Reshaping a nanobody interface against ENPP4

A surface rich in charged and polar groups is hard to grip, because each group a binder buries must be compensated for the water it loses. This site on human ENPP4, a nucleotide-cleaving enzyme, posed that problem across a patch of loops and helices.

Target sequence: LPPKLLLVSFDGFRADYLKNYEFPHLQNFIKEGVLVEHVKNVFITKTFPNHYSIVTGLYEESHGIVANSMYDAVTKKHFSDSNDKDPFWWNEAVPIWVTNQLQENRSSAAAMWPGTDVPIHDTISSYFMNYNSSVSFEERLNNITMWLNNSNPPVTFATLYWEEPDASGHKYGPEDKENMSRVLKKIDDLIGDLVQRLKMLGLWENLNVIITSDHGMTQCSQDRLINLDSCIDHSYYTLIDLSPVAAILPKINRTEVYNKLKNCSPHMNVYLKEDIPNRFYYQHNDRIQPIILVADEGWTIVLNESSQKLGDHGYDNSLPSMHPFLAAHGPAFHKGYKHSTINIVDIYPMMCHILGLKPHPNNGTFGHTKCLLVDQWCI

Starting nanobody: EVQLVESGGGVVQPGRSLRLSCAASGFTFDDYAMHWVRQAPGKGLEWIGNIYESGSTFYNPSLKSLVTISRDDSTNTLYLQMNSLRAEDTAIYYCARGYTVYFRSGEWQTKFDYWGKGTLVTVSS

Backbone model:
């Protein structure tokens, strides 16, 4: 029988939270499994793009989810968190749950992972929850464990998504030790509940579990605002996304819009699409707008209003503050092994290997993760 | 049920200070962000600022130097301190309970589910 895999994401879990806060339950999980201390994610370092990169192994330009807010000029379609259900947006790649459930005698299950409530290539996860942020972690866990135990054909791949610590990171900022300690303690308790539930149901010994995240979080401030309205009139462009990577669709000549923006702030880089640094792998998709603005870490782009965010993400993916971690436990993984760094796109080919799936063409490198796995020669 | 009752309004001279109070009942006060909003005669609502359950405060930039919001969770009371009052500060001042609708995109919206009846402040010489 193929092994089973549960993929869990705690949104916005910055890698160095592990060093700076107490996680007795997560540390026990790691002690009996593996840890990757830093996962280098994809640019832009936002929720929808990075969750899709995990499950496709592709850079954003290749899988087509290039931001949390997108516009397609040909179809005139808009994408947002509240408008994410059109398969049009998701069909530029094949996520692992689709590949998995097309195998003979396999199902996939999902509790809130981005894209799992959308039919992609006419295939929707066999068991899924429509996204609703008010559904508790316990209810999400109840559904996932029920599906792992009681489904025919059996569920061999499951995903579970939770909104914290991202929500609280935005609200308090990662430097607020008191509030972040309380939030992270609660998350550790949820991890303890997860492990205990899997043990009680007899799943723990034969289920592979990955706990990871999509990005980190950096501190913002009312003293670090970039006011676009002071540089350019709204009438010259359509704003597709604002901060910290603004996506600008010119209404007039692109060069004129660029020239109005290029000296707006020393804390913001302004790129014509063709000038976006190659290291971002963020150019070759029509959903990437003709001009993007990339704020320096901790700076917020605004439209002549204050920002109430004390933490944010989306910045340059070379920044350690943007990096999550990965921990894993199960029969496929070594026990007590720590690894320094992988790329987030490397998770996909590793998961395909664990599940015995043939990966689609992707940007991941299996060699980067093979030392985590018991069945591989680690040089 | 949820009740928010403002007090402390009245007639004051320009340049003076005034402290408004909002007594809250019917809910766990220290779990909610609380807001002050005002409405000048013939005008729309103007957000003054808020205080989160953490104690963090945010203000309308145009009013930031003139107001201070605080809360006392032991007495379930929200306060608005206003200094150097001007005639244009004449308004009905409302206390409101906020809650946040969080989106995975990192956006959120603050919504006000309960409002007080307001207290009138008149600044006149």

All structures and effects on binding described here were computed, and none was checked by experiment. Residues are numbered sequentially along each chain, without an antibody scheme, and belong to the nanobody unless assigned to the target. Each mutant was built on and compared with the baseline, the best design up to that point.

The first mutant was Glu53Gln/Phe103Leu, in the binding loops CDR2 and CDR3. What the old residues touched was unknown, since the starting nanobody could not be placed reliably on the target. The pair was predicted to be neutral. Removing a charge and a ring left the placement just as uncertain, and the baseline stood.

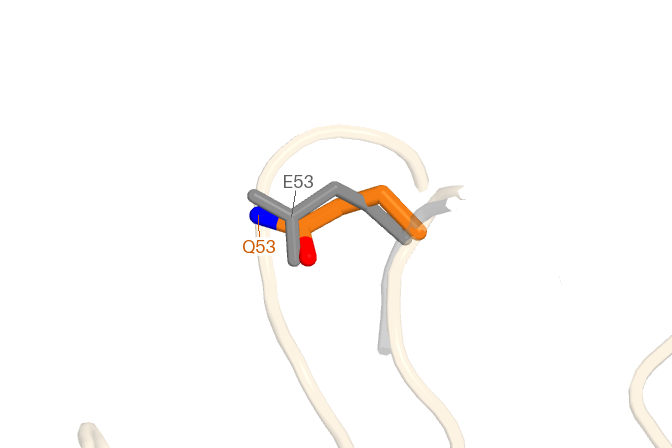
Glu53Gln, with the old binder laid onto the new pose and no target residue near enough to draw; close-ups show old side chains in gray, new ones in orange and target residues in blue. Throughout, dashed lines are the polar contacts of just the one model drawn; only those that persist from model to model count as bonds in the text.

Phe58Thr/Trp108Tyr shrank an aromatic residue in each of the same loops, again with no known contacts. The prediction showed no change, and the mutant's position remained too doubtful to interpret.

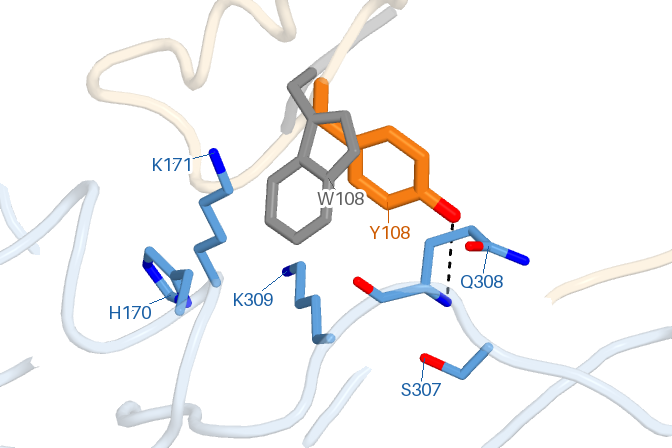
Trp108Tyr beside target His170, Lys171 and Ser307 to Lys309.

Trp108Tyr/Gln109Lys altered adjacent CDR3 residues whose partners were likewise unknown. It came out ahead in the prediction and became the baseline. In the now credible complex, Tyr108 lay against target Gln308 and Lys309 and hydrogen-bonded to the Gln308 backbone, while Lys109 had no lasting contact. Tyrosine plausibly suited this loop by combining a flat face with a polar group, but it had not helped alongside Phe58Thr, so neither swap could take sole credit.

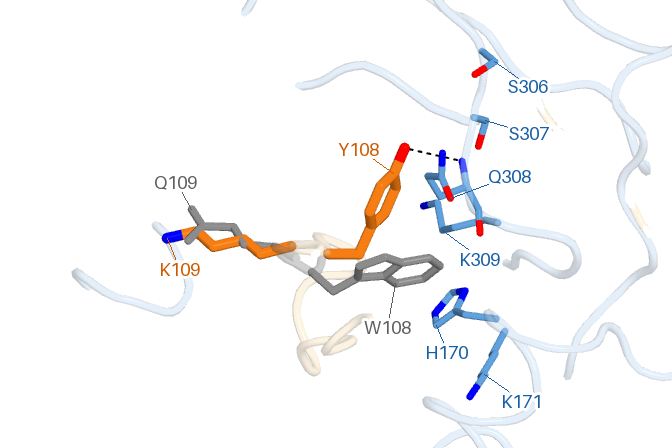
Trp108Tyr/Gln109Lys with target His170, Lys171 and Ser306 to Lys309.

In Thr57Lys/Tyr102Trp/Phe103Leu, the most engaged of the old residues was Tyr102 in CDR3, which rested on target Ala167, His170, Lys171 and Lys309 and hydrogen-bonded to the target's Gln308 backbone. Thr57 in CDR2 only grazed target Gln222, as Phe103 did target Asp81 and Asp166. The mutant was predicted to be about neutral and was set aside. Trp102 kept the packing without the bond, Lys57 found no steady partner, and Leu103 stayed marginal. Arg104 gained hydrogen bonds to target Asp81 and framework Pro61 met target Ser306, but Glu53 lost its bond to target Tyr172. These changes may have canceled out.

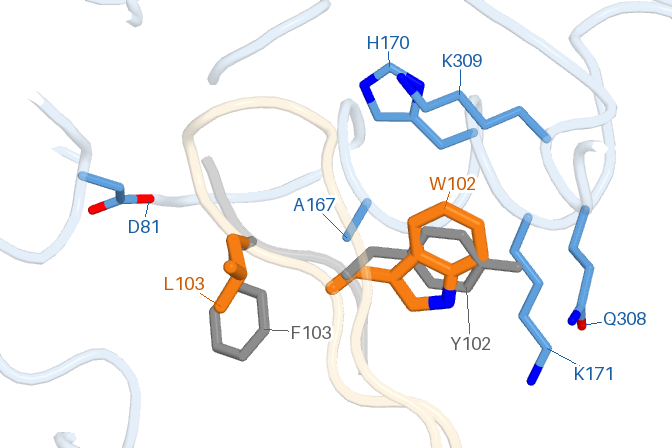
Tyr102Trp/Phe103Leu with target Asp81, Ala167, His170, Lys171, Gln308 and Lys309.

Glu107Arg reversed the charge of a CDR3 residue that made no consistent target contact. The swap was predicted to be deleterious and was dropped. The nanobody no longer settled into a reliable position, so contacts offered no explanation. Another positive charge near Arg104, Lys109 and Lys111 may have disturbed the loop.

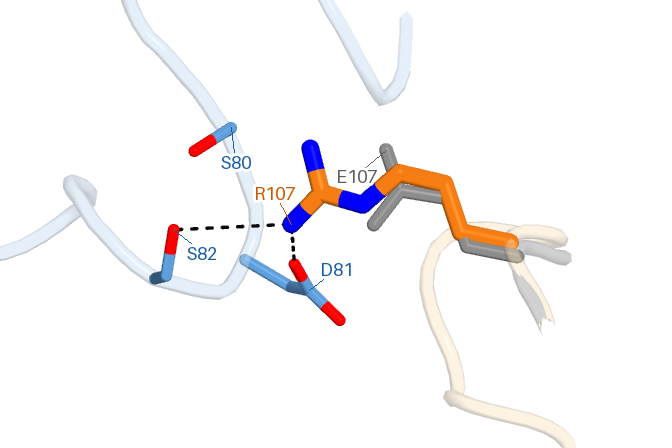
Glu107Arg near target Ser80, Asp81 and Ser82.

Tyr102Trp/Lys111Glu replaced the tyrosine lying between the target's His170 helix and Gln308 loop, along with a CDR3 lysine that had no steady partner. It finished roughly level in the prediction, leaving the baseline unchanged. Trp102 again preserved the packing but not the backbone bond, and Glu111 remained unengaged. The backbones of Arg104 and Ser105 bonded to target Asp81 and Pro61 touched target Asn304, while Glu53 released target Tyr172, suggesting another even trade.

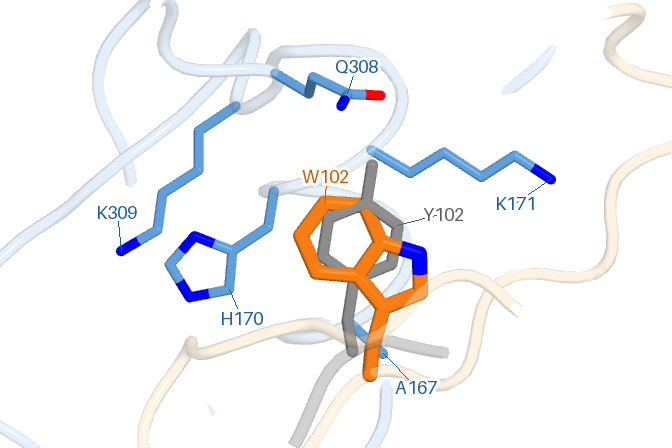
Tyr102Trp among target Ala167, His170, Lys171, Gln308 and Lys309.

Tyr52Thr shortened a CDR2 residue that hydrogen-bonded to both the backbone and side chain of target Gln308. The result was a predicted gain, and the swap was carried forward. Thr52 made no persistent contact, and Glu53 lost its bond to target Tyr172, so the contacts did not account for the improvement.

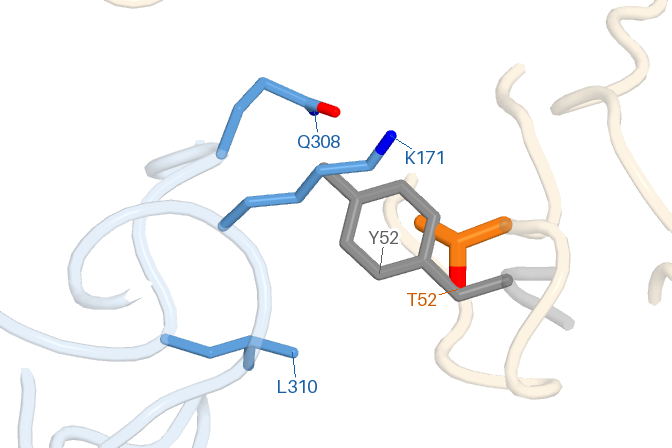
Tyr52Thr with target Lys171, Gln308 and Leu310.

Next came Phe58His/Tyr102Gln/Gly106Ser. Phe58 had covered target Gln222, Ser307, Gln308 and Leu310, Tyr102 had bridged the target's helix and loop, and the Gly106 backbone had hydrogen-bonded to target Lys309. The predicted loss was large, and the mutant was discarded. No dependable placement survived. Smaller, more polar side chains may have supplied too little packing surface, or serine may have strained a turn that needed glycine, but these effects could not be separated.

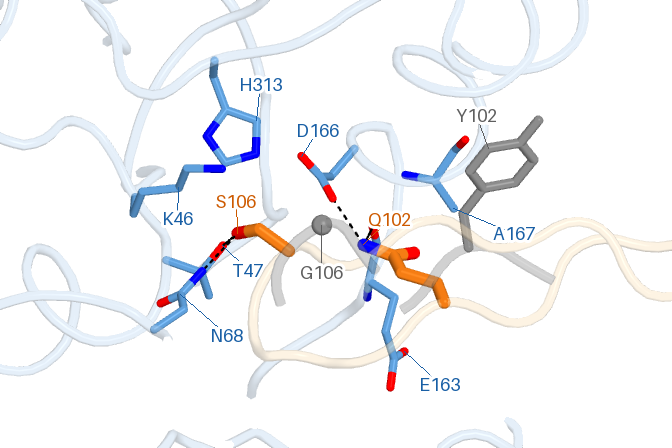
Tyr102Gln/Gly106Ser with target residues including Lys46, Thr47, Asn68, Asp166 and Ala167.

Thr52Tyr/Tyr102Trp/Lys109Gln reverted two residues lacking steady contacts and enlarged the ring that rested on the target's helix and loop. It came out behind in the prediction and was not kept. Trp102 lacked the tyrosine's packing and bond with target Gln308. Yet Tyr52 bonded to that glutamine, framework Trp47 leaned on it, Glu53 regained target Tyr172, and Pro61 met target Ser306. The contacts gave no clear reason for the setback, a reminder that added contacts need not improve a design.

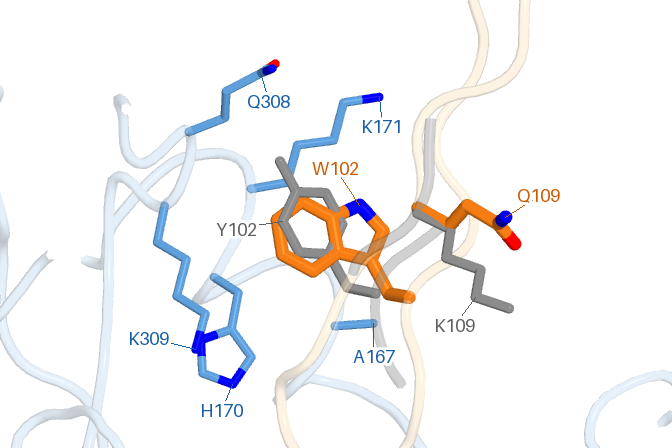
Tyr102Trp/Lys109Gln with target Ala167, His170, Lys171, Gln308 and Lys309.

Thr52Tyr/Tyr102Trp/Thr110Ile again replaced the unengaged Thr52 and the bridging Tyr102, this time with a CDR3 threonine that had no regular partner. It was predicted to be slightly beneficial, and all three swaps entered the baseline. Ile110 and Trp102 both packed against target Gln308, while Tyr52 bonded to it and rested on target Lys171. The Arg104 and Ser105 backbones bonded to target Asp81, and Ser105 also touched target Asn68. Isoleucine may have helped enclose the glutamine's hydrocarbon stem, although this mutant also differed from the previous one in retaining Lys109.

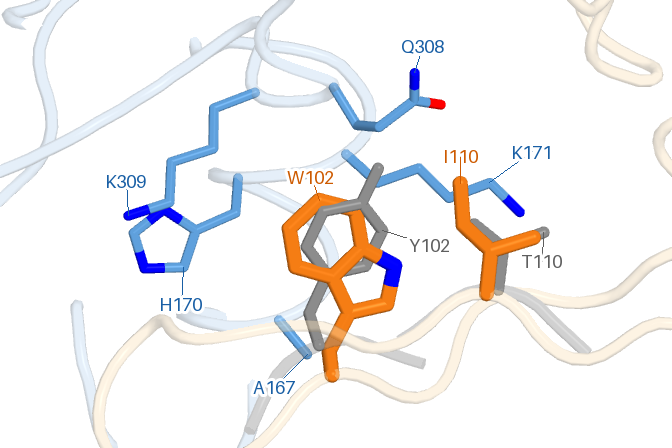
Tyr102Trp/Thr110Ile with target Ala167, His170, Lys171, Gln308 and Lys309.

Phe58Asn put a small amide in place of the ring spanning target Gln222, Ser307, Gln308 and Leu310. It was predicted to destabilize the complex, so Phe58 stayed. Asn58 hydrogen-bonded to the backbone and side chain of target Ser306, but Asn50 and Tyr52 lost their bonds to target Gln308, and Tyr52 shifted from target Lys171 onto the loop. Polar bonds, which compete with water, apparently could not repay the lost packing.

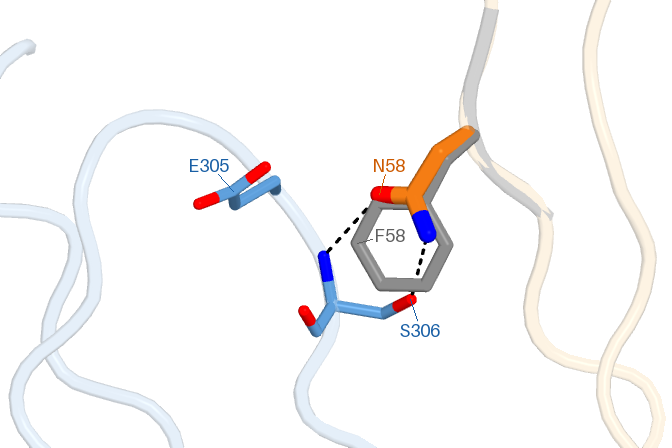
Phe58Asn near target Glu305 and Ser306, with the old binder laid onto the new pose.

Phe103Lys/Lys109Gln moved a positive charge along CDR3. Phe103 had only brushed target Asp81 and Asp166, and Lys109 had no stable contact. The predicted effect was negligible, and the baseline held. Lys103 skimmed the same acids without forming a salt bridge and Gln109 stayed free, which probably explained the indifference.

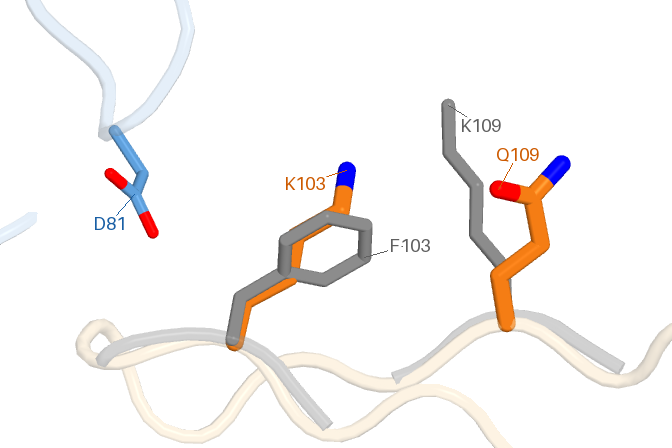
Phe103Lys/Lys109Gln with target Asp81.

Ser54Thr/Phe103Lys changed two lightly engaged residues, Ser54 in CDR2 near target Tyr172 and Asn179, and Phe103 near target Asp81 and Asp166. The pair was predicted to stabilize the complex and was adopted. Thr54 packed against target Tyr172, while Lys103 merely grazed target Asp81. Threonine's extra methyl group was a plausible contributor, though neither swap was tested alone.

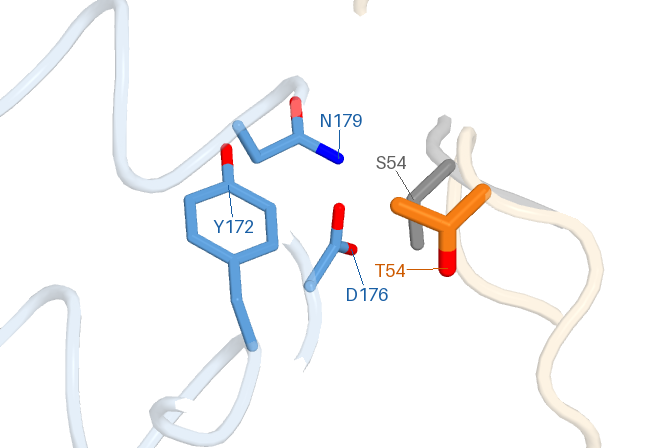
Ser54Thr with target Tyr172, Asp176 and Asn179.

Glu53Asp trimmed a side chain that formed a salt bridge with target Lys171 and a hydrogen bond with target Tyr172. This brought a predicted loss, and glutamate was retained. Asp53 held neither partner and Tyr52 slipped off target Lys171, although Pro61 picked up target Asn304. With the charge unchanged, shorter reach was the likely cause.

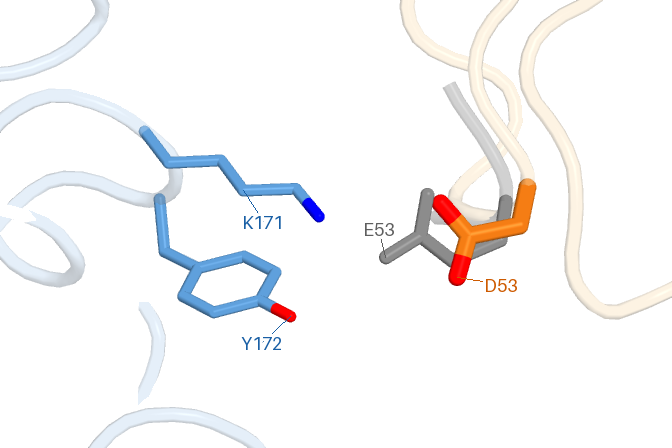
Glu53Asp with target Lys171 and Tyr172.

The best design overall carried Ser54Thr/Tyr102Trp/Phe103Lys/Trp108Tyr/Gln109Lys/Thr110Ile, with position 52 back at tyrosine. It came out far ahead of the start in the prediction, with a confidently modeled interface.

Final nanobody: EVQLVESGGGVVQPGRSLRLSCAASGFTFDDYAMHWVRQAPGKGLEWIGNIYETGSTFYNPSLKSLVTISRDDSTNTLYLQMNSLRAEDTAIYYCARGYTVWKRSGEYKIKFDYWGKGTLVTVSS

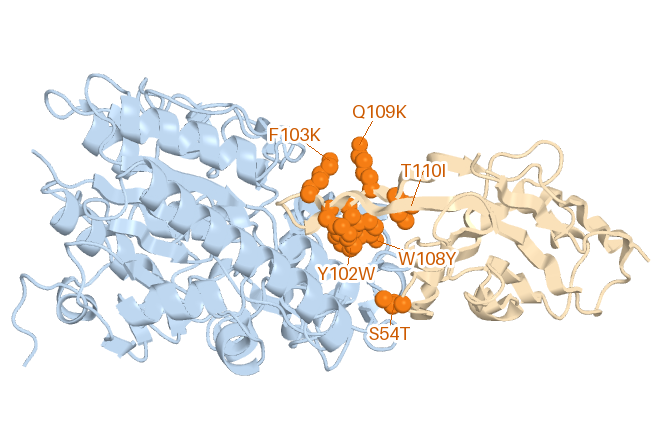
The whole final complex, with the target in pale blue, the nanobody in pale orange and side chains that differ from the start as orange spheres.

The predictions favored a binder that surrounded the target's loop from Ser307 to Leu310 with broad side chains: aromatic rings at 58, 102 and 108, and isoleucine at 110. Hydrogen bonds from Asn50, Tyr52, Tyr108 and the Gly106 backbone supplemented that packing, although threonine also served at 52 and tyrosine at 102. At target Lys171 and Tyr172, the preferred partners were a long acidic side chain at 53 and threonine at 54. Arg104, never varied, formed salt bridges with target Asp81 and Asp84 and lay against target Phe48, Tyr131 and Tyr161, while Ser105 bonded to target Asn68 and Asp81.

The predictions argued against replacing Phe58 with a small polar residue, shortening Glu53, reversing the charge at 107, or making 58, 102 and 106 more polar together. Positions 103, 109 and 111 carried little of the modeled interface.